Mutating an antibody Fv against ribosomal protein bL21

Target, large ribosomal subunit protein bL21: MFAIVKIAGQQFRVQKDQTLFVPRVSGNAGDALEFNDVLLTNSDGKLSIGDAANAVIKAEIVGHVQGDKVIAFKMKRRKGFRKKHGHRTQYSQIKITGISGEKN

Starting antibody Fv: VH: QVQLVQSGAEVKKPGASVKVSCKASGYTFTLYMMNWVRQAPGQGLEWMGEIVIILDITYYDEKFQGRVTMTRDTSISTAYMELSRLRSDDTAVYYCARASLLDGGPIDYWGQGTTVTVSS VL: DIQMTQSPSFLSASVGDRVTITCRASQSVTDNLAWYQQKPEKAPKRLIYKISSLASGVPSRFSGSGSGTEFTLTISSLQPEDFATYYCQQDFNYPWTFGQGTKLEIK

Predicted complex (target, then binder):
Amino acid sequence: MFAIVKIAGQQFRVQKDQTLFVPRVSGNAGDALEFNDVLLTNSDGKLSIGDAANAVIKAEIVGHVQGDKVIAFKMKRRKGFRKKHGHRTQYSQIKITGISGEKN
Amino acid sequence: QVQLVQSGAEVKKPGASVKVSCKASGYTFTLYMMNWVRQAPGQGLEWMGEIVIILDITYYDEKFQGRVTMTRDTSISTAYMELSRLRSDDTAVYYCARASLLDGGPIDYWGQGTTVTVSS
Amino acid sequence: DIQMTQSPSFLSASVGDRVTITCRASQSVTDNLAWYQQKPEKAPKRLIYKISSLASGVPSRFSGSGSGTEFTLTISSLQPEDFATYYCQQDFNYPWTFGQGTKLEIK
């Protein structure tokens, strides 16, 4: 059984027991999460898409990490960019604990 | 009766782009994902990305992020992979390969491959 | 990324031999493990999916086993047409990854 879920504007293919990195979510390691913006589910040969994809993705925060540094380049004057913002993309590692067929 | 027929071999210069097509027949195109996998001469298989046909959602290996675009046209059951800013180390055979949405299985059928040669 | 490491990279064997190829994942891939056979200048062909399920048309001398992070492909009695390169693949986490391949040659 798997689903495609939108988390923070990005789409992820998920299944139970998978760990993945997503854009930073609020909470501490061990906190439970639920995601409801499900685009597609497959349950042993039954495919449900769009509004028919009535699933809740249950997850647990494993931890938070920073990704690679990303420097936002704009044609800006040196004074404003001498202290360039090193954009480190913030991620959370989450573990998928379940996919249920019912939204809250 | 399942067939994945890919476009013919291509010779490109560095900096160019290539667009490989993969025409599917013998199955319901929208019930599958399409993968693209390449193989440089004498090397192993390298996964490039996947398109979920019915949703038009793509997942790319970060190695190709920013250079690869995978698309599809469901009216003619055809998937496309376009690789831009070609380099000599992009010389490879490029395969399309389907995977089922229904059975959640790995790749189960491969196209015949398209040789792309990048040379000056 | 989940790294898939095959052992051995090369294997020399005779017709009739029992051959075992190992695939190790850097983290659990559950049962999301498949094996492919590729002959020179041909597209790969799926042999086994979900660790041990034999793909349609694949001879019963091929079998798969393992769990979690360690998997094996076994050919119980090697035939002339089995000399090829073999790849394992995980489809648990993006990016999908292949093992580096095991080339099986005639001794």

Numbering is sequential along each chain, and antibody residues are marked heavy or light. The site lies mostly on strands. The heavy chain covers a hydrophobic patch of target Phe2, Ile4, Leu40, Leu47 and Ile49, and also reaches target Gln11, Asn42 and the loop carrying Asp44 and Gly45. The light chain meets a polar stretch, including target Arg13, Gln15, Asp17, Gln18 and Thr19.

All structures and binding outcomes here are computational estimates, and none has been measured. Each variant is made from and compared with the baseline, the best design so far.

1. What happens with heavy Met33→Phe in CDR-H1 and heavy Thr58→Lys in CDR-H2? Result: The pair is predicted to boost binding greatly, and both mutations enter the baseline. Heavy Met33 has no lasting contact, whereas Phe rests against target Phe2, Leu40 and Leu47. Heavy position 58 has no stable partner either way. The antibody shifts: heavy Leu55 trades target Ile4 for Leu39, and heavy Tyr59 and Leu101 gain hydrogen bonds to the backbones of target Gln11 and Gly45, respectively, while some CDR-H3 contacts lapse. The ring plausibly fills out the hydrophobic patch, though neither mutation is tested alone.

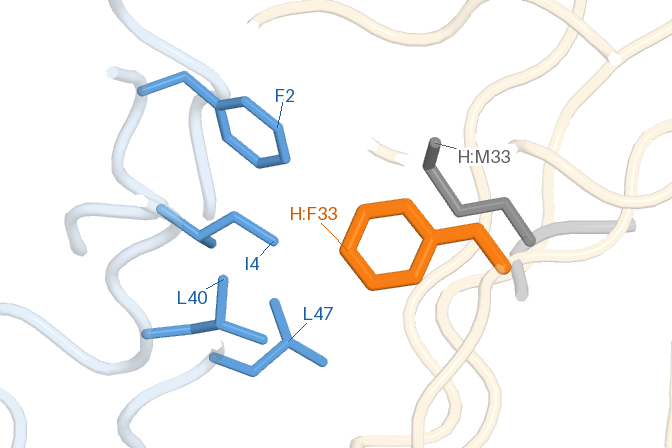
Heavy Met33→Phe is shown with the old side chain gray, the new one orange, and target Phe2, Ile4, Leu40 and Leu47 blue. Each close-up shows one of several predicted models, with close polar atoms joined by dashes; the discussion ignores those that don't recur across predictions.

2. How does light Trp96→Tyr in CDR-L3 fare? Result: It is inferior by the score. Trp lies against target Arg13, while Tyr hydrogen-bonds to it, and heavy Tyr59 loses its bond to the target Gln11 backbone. A broad aromatic face may suit this arginine better than a hydroxyl does.

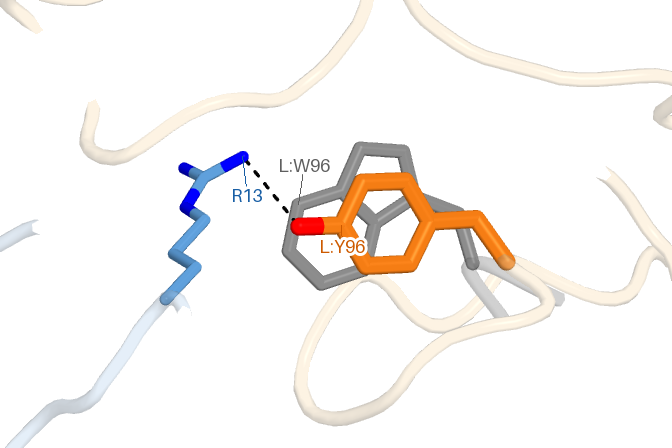
Light Trp96→Tyr is shown beside target Arg13.

3. What does heavy Tyr59→Glu in CDR-H2 do? Result: Predicted binding is greatly diminished. Tyr hydrogen-bonds to the backbone of target Gln11, but with Glu the antibody cannot be placed reliably. An acid replaces an aromatic ring, and there are no trustworthy new contacts to explain the cost.

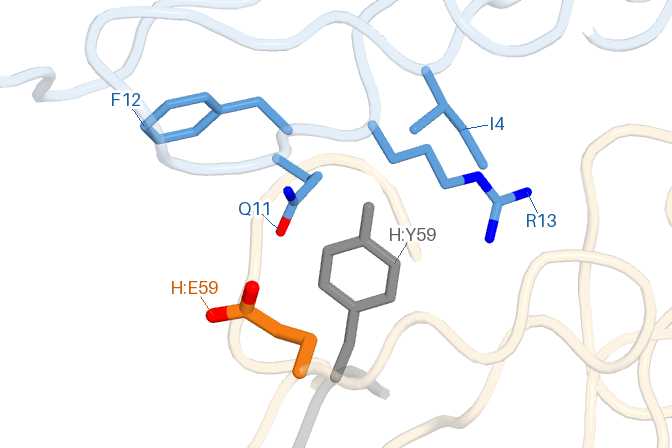
Heavy Tyr59→Glu is shown with target Ile4, Gln11, Phe12 and Arg13.

4. What follows from light Phe92→Tyr in CDR-L3? Result: The mutation is predicted to diminish binding. Phe lies along target Gln15, Asp17 and Gln18. Tyr keeps the Gln18 contacts and bonds to the target Thr19 backbone, as does light Asn93, but leaves Gln15 and Asp17. Heavy Leu101 also loses its bond to target Gly45. The new hydrogen bonds apparently do not repay these losses.

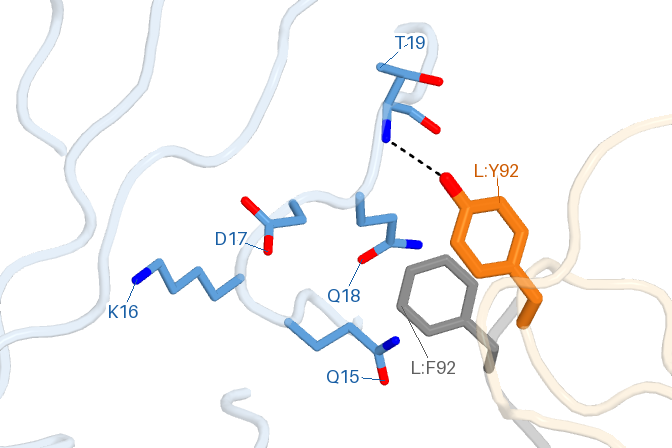
Light Phe92→Tyr is shown with target Gln15, Asp17, Gln18 and Thr19.

5. How do light Asp91→Gln and light Tyr94→Val in CDR-L3 compare with the baseline? Result: By the score, this variant is inferior. Light Asp91 only grazes target Arg13 and Gln15, and Gln adds a backbone hydrogen bond to Gln15. Val gives up the packing of light Tyr94 on target Arg13, which now meets heavy Phe33 and Tyr59 and forms a salt bridge with heavy Glu50. Heavy Tyr59 loses its bond to target Gln11. The cost cannot be assigned to either mutation alone.

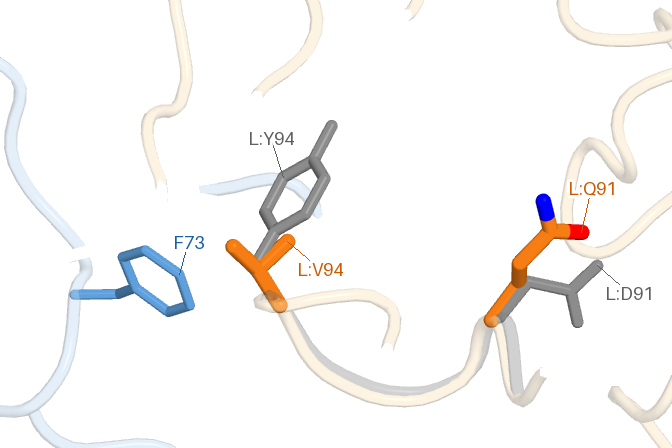
Light Asp91→Gln and Tyr94→Val are shown with target Phe73, the old binder overlaid on the new pose.

6. What is the effect of heavy Tyr59→Arg? Result: It is far inferior by the score. Arg leans on target Phe12 in place of Tyr's bond to the Gln11 backbone, and the antibody moves. Heavy Phe33 trades target Leu40 for Arg13, and heavy Leu101 loses its bond to target Gly45. New bonds from light Asn93 to target Thr19 seem not to offset this disturbance.

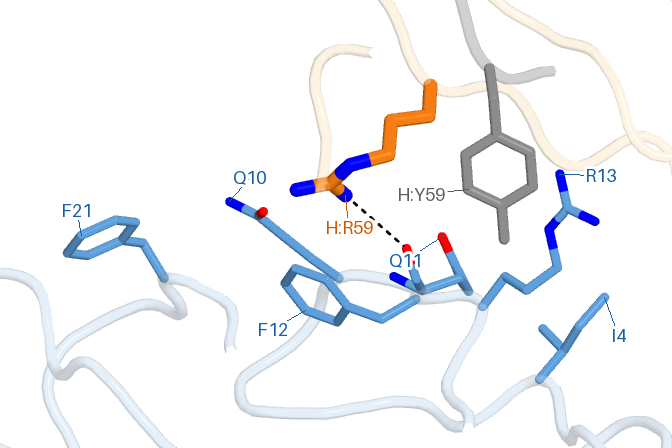
Heavy Tyr59→Arg is shown with target Ile4, Gln11, Phe12 and Arg13.

7. What happens with heavy Leu102→Phe in CDR-H3? Result: It is predicted to diminish binding sharply. Leu brushes target Asp44 and Gly45, whereas Phe presses against Gly45. The contacts do not explain so large a loss, though a rigid, bulky ring may fit this polar loop poorly.

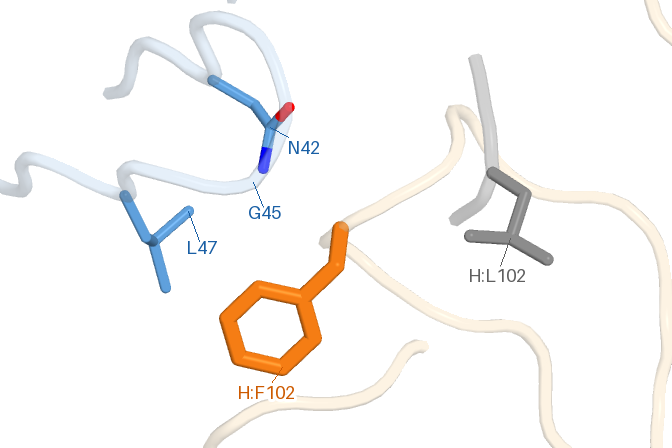
Heavy Leu102→Phe is shown with target Asn42, Gly45 and Leu47, the old binder overlaid on the new pose.

8. How do heavy Leu102→Glu and heavy Gly104→Tyr in CDR-H3 fare? Result: The variant is about level by the score, and the baseline stays. Glu sits against target Asp44 and Gly45, which Leu only skims. Heavy Gly104 hardly reaches target Phe2 and Arg13, while Tyr makes a backbone hydrogen bond to Arg13. Repulsion between the acids might cancel the added contact, but the mutations are not separated.

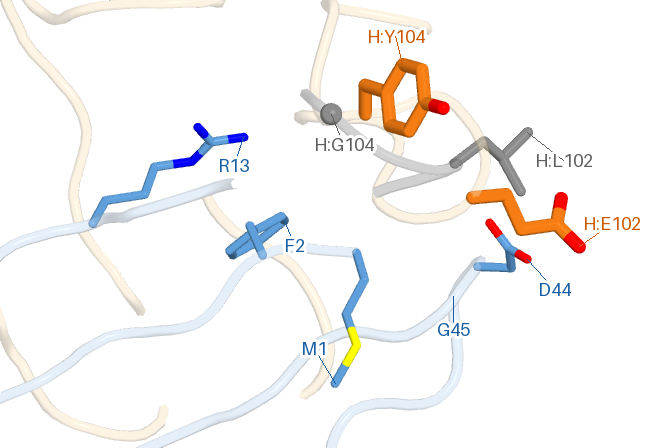
Heavy Leu102→Glu and Gly104→Tyr are shown with target Phe2, Arg13, Asp44 and Gly45.

9. What does light Thr30→Ser in CDR-L1 do? Result: Predicted binding is essentially unchanged, and Thr stays. Both residues make only glancing contact with target Gln15, so the methyl group of Thr seems to matter little.

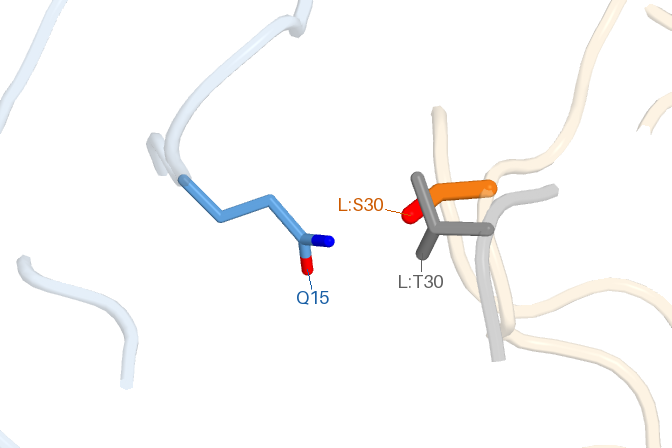
Light Thr30→Ser is shown beside target Gln15.

10. What follows from heavy Ile54→Thr in CDR-H2 with light Asn32→Thr in CDR-L1? Result: Together they are far inferior by the score. Heavy Thr54 still touches target Ile49, but offers less hydrophobic surface than Ile. Light Thr32 loses Asn's hydrogen bond to target Gln15, although the light Phe92 backbone gains one. Either mutation, or both, could be responsible.

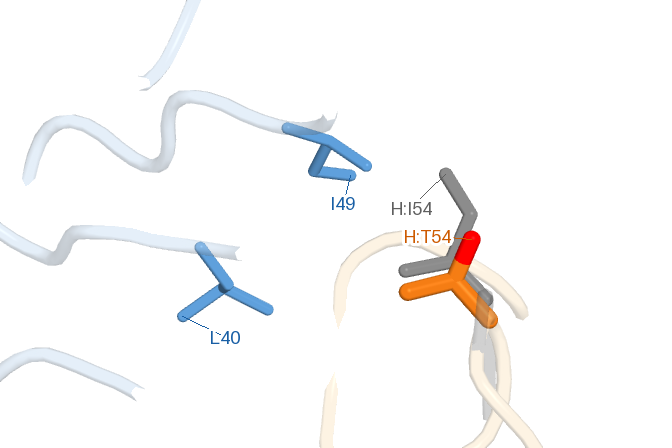
Heavy Ile54→Thr is shown with target Leu40 and Ile49.

11. How does heavy Tyr59→His compare with the baseline? Result: Binding is predicted to diminish greatly. His keeps the hydrogen bond to the target Gln11 backbone, so that bond alone appears insufficient. As with Arg, heavy Phe33 trades target Leu40 for Arg13, and heavy Leu101 loses its bond to target Gly45. Tyrosine's size and shape may help seat the whole heavy chain.

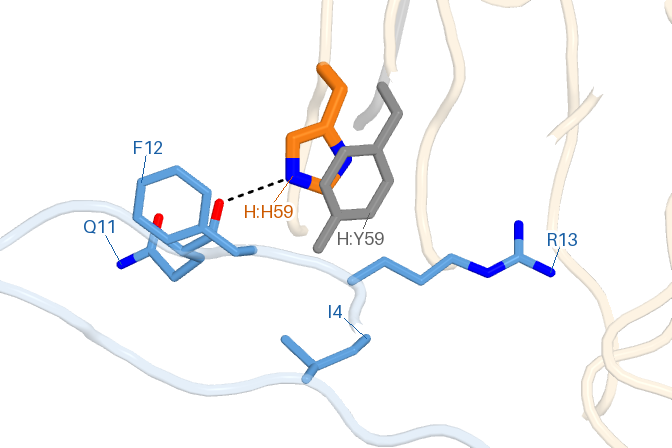
Heavy Tyr59→His is shown with target Ile4, Gln11, Phe12 and Arg13.

12. What is the effect of heavy Leu101→Ser in CDR-H3? Result: The score rates it far inferior. Leu nestles against target Phe2 and Leu47, and its backbone bonds to target Asn42 and Gly45. Ser retains only the Gly45 bond. Heavy Leu31 now reaches target Leu47, but probably cannot replace the lost hydrophobic cover.

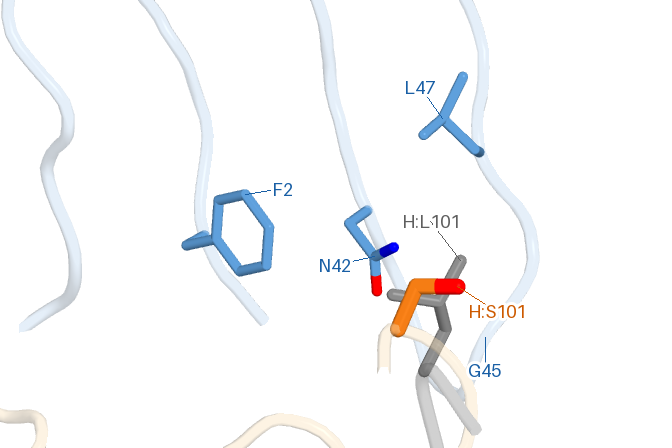
Heavy Leu101→Ser is shown with target Phe2, Asn42, Gly45 and Leu47.

13. What happens with heavy Leu102→Arg? Result: It is superior by the score and joins the baseline. Where Leu only grazes target Asp44 and Gly45, Arg lies against Asp44. A flexible, positive side chain plausibly suits this acidic spot better than Leu or Phe, although no salt bridge is seen.

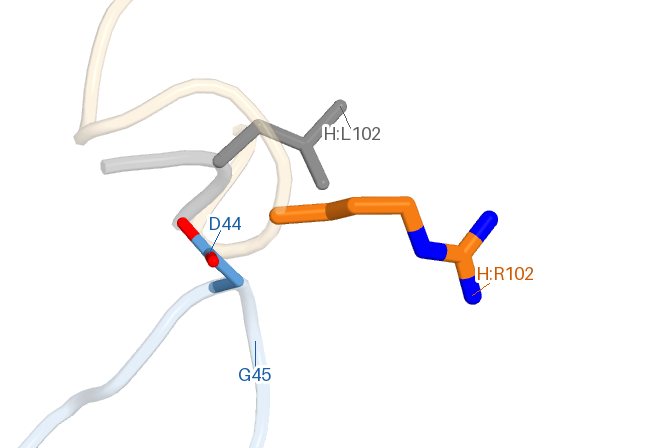
Heavy Leu102→Arg is shown with target Asp44 and Gly45.

14. How do heavy Phe33→Ile and heavy Tyr59→Asn fare? Result: They are predicted to diminish binding greatly. Ile meets target Arg13 instead of Phe2 and Leu40, and Asn scarcely reaches target Gln11, losing the backbone bond. The antibody shifts, and heavy Leu55, Leu101 and Arg102 lose contacts with target Leu39, Gly45 and Asp44, respectively, though heavy Arg102 gains a backbone bond to target Asn42. Both rings go at once, so their shares are unknown.

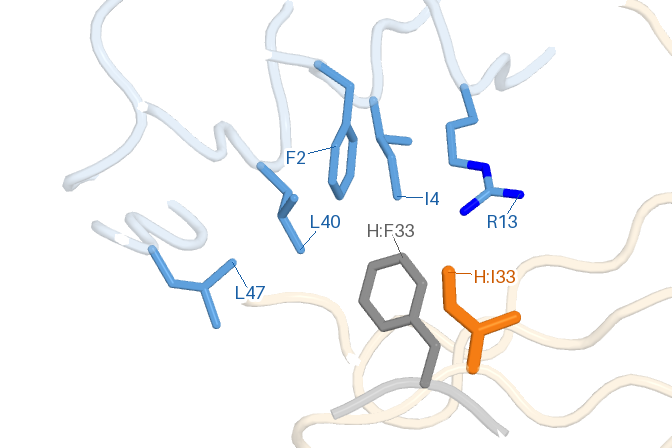
Heavy Phe33→Ile is shown with target Phe2, Arg13, Leu40 and Leu47.

15. What does light Trp96→Tyr do with heavy Arg102 in place? Result: It is again inferior by the score. Packing against target Arg13 once more gives way to a hydrogen bond. This time nothing is lost elsewhere, which strengthens the inference that the larger ring itself matters.

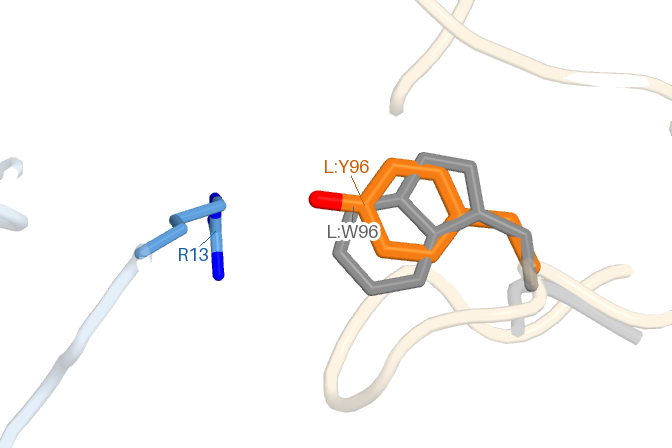
Light Trp96→Tyr is shown with target Arg13.

16. What follows from heavy Arg102→Leu with light Trp96→Phe? Result: Predicted binding diminishes. Leu rests on target Gly45 instead of Asp44, while Phe, like Trp, lies against target Arg13. Undoing the mutation of variant 13 could account for the loss, so the effect of Phe remains unclear.

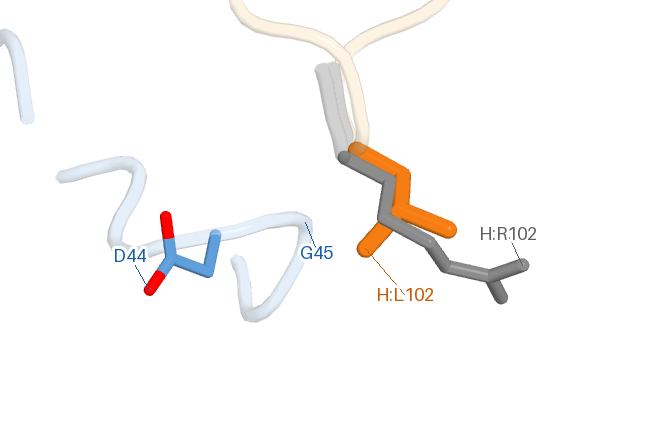
Heavy Arg102→Leu is shown with target Asp44 and Gly45.

The best design is variant 13, which carries heavy Met33→Phe, Thr58→Lys and Leu102→Arg with an unchanged light chain. It is far superior to the start by the score, and its interface is predicted with confidence.

Final design: VH: QVQLVQSGAEVKKPGASVKVSCKASGYTFTLYFMNWVRQAPGQGLEWMGEIVIILDIKYYDEKFQGRVTMTRDTSISTAYMELSRLRSDDTAVYYCARASLRDGGPIDYWGQGTTVTVSS VL: DIQMTQSPSFLSASVGDRVTITCRASQSVTDNLAWYQQKPEKAPKRLIYKISSLASGVPSRFSGSGSGTEFTLTISSLQPEDFATYYCQQDFNYPWTFGQGTKLEIK

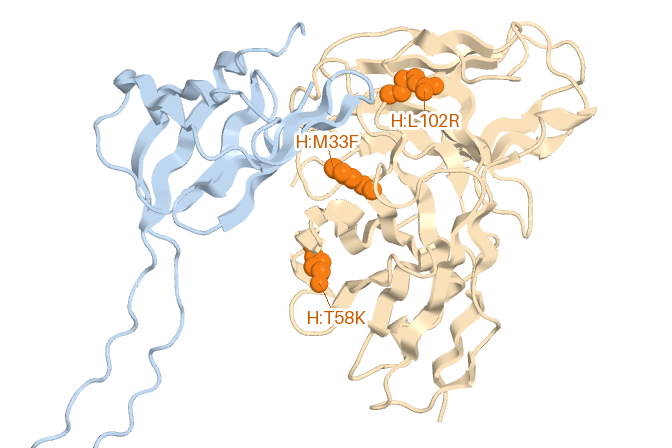
The final complex is shown with the target pale blue, the binder pale orange, and side chains that differ from the start as orange spheres.

The predictions favor hydrophobic cover for the target's hydrophobic patch: heavy Phe33 on target Phe2 and Leu40, and heavy Leu101 on target Phe2 and Leu47, flanked by heavy Val52, Ile54 and Leu55. They favor Tyr at heavy 59, bonded to the target Gln11 backbone, and Arg at heavy 102, beside target Asp44. Heavy Lys58 has no demonstrated role. On the polar stretch, they favor aromatic packing, with light Tyr94 and Trp96 on target Arg13 and light Phe92 along target Gln15, Asp17 and Gln18, while light Asn32 and Asn93 supply hydrogen bonds.

They disfavor Glu, Arg or His at heavy 59, a small polar residue at heavy 101, Phe at heavy 102, and Thr at heavy 54 and light 32 together. At light 92 and 96, trading aromatic packing for a new hydrogen bond is also predicted to diminish binding.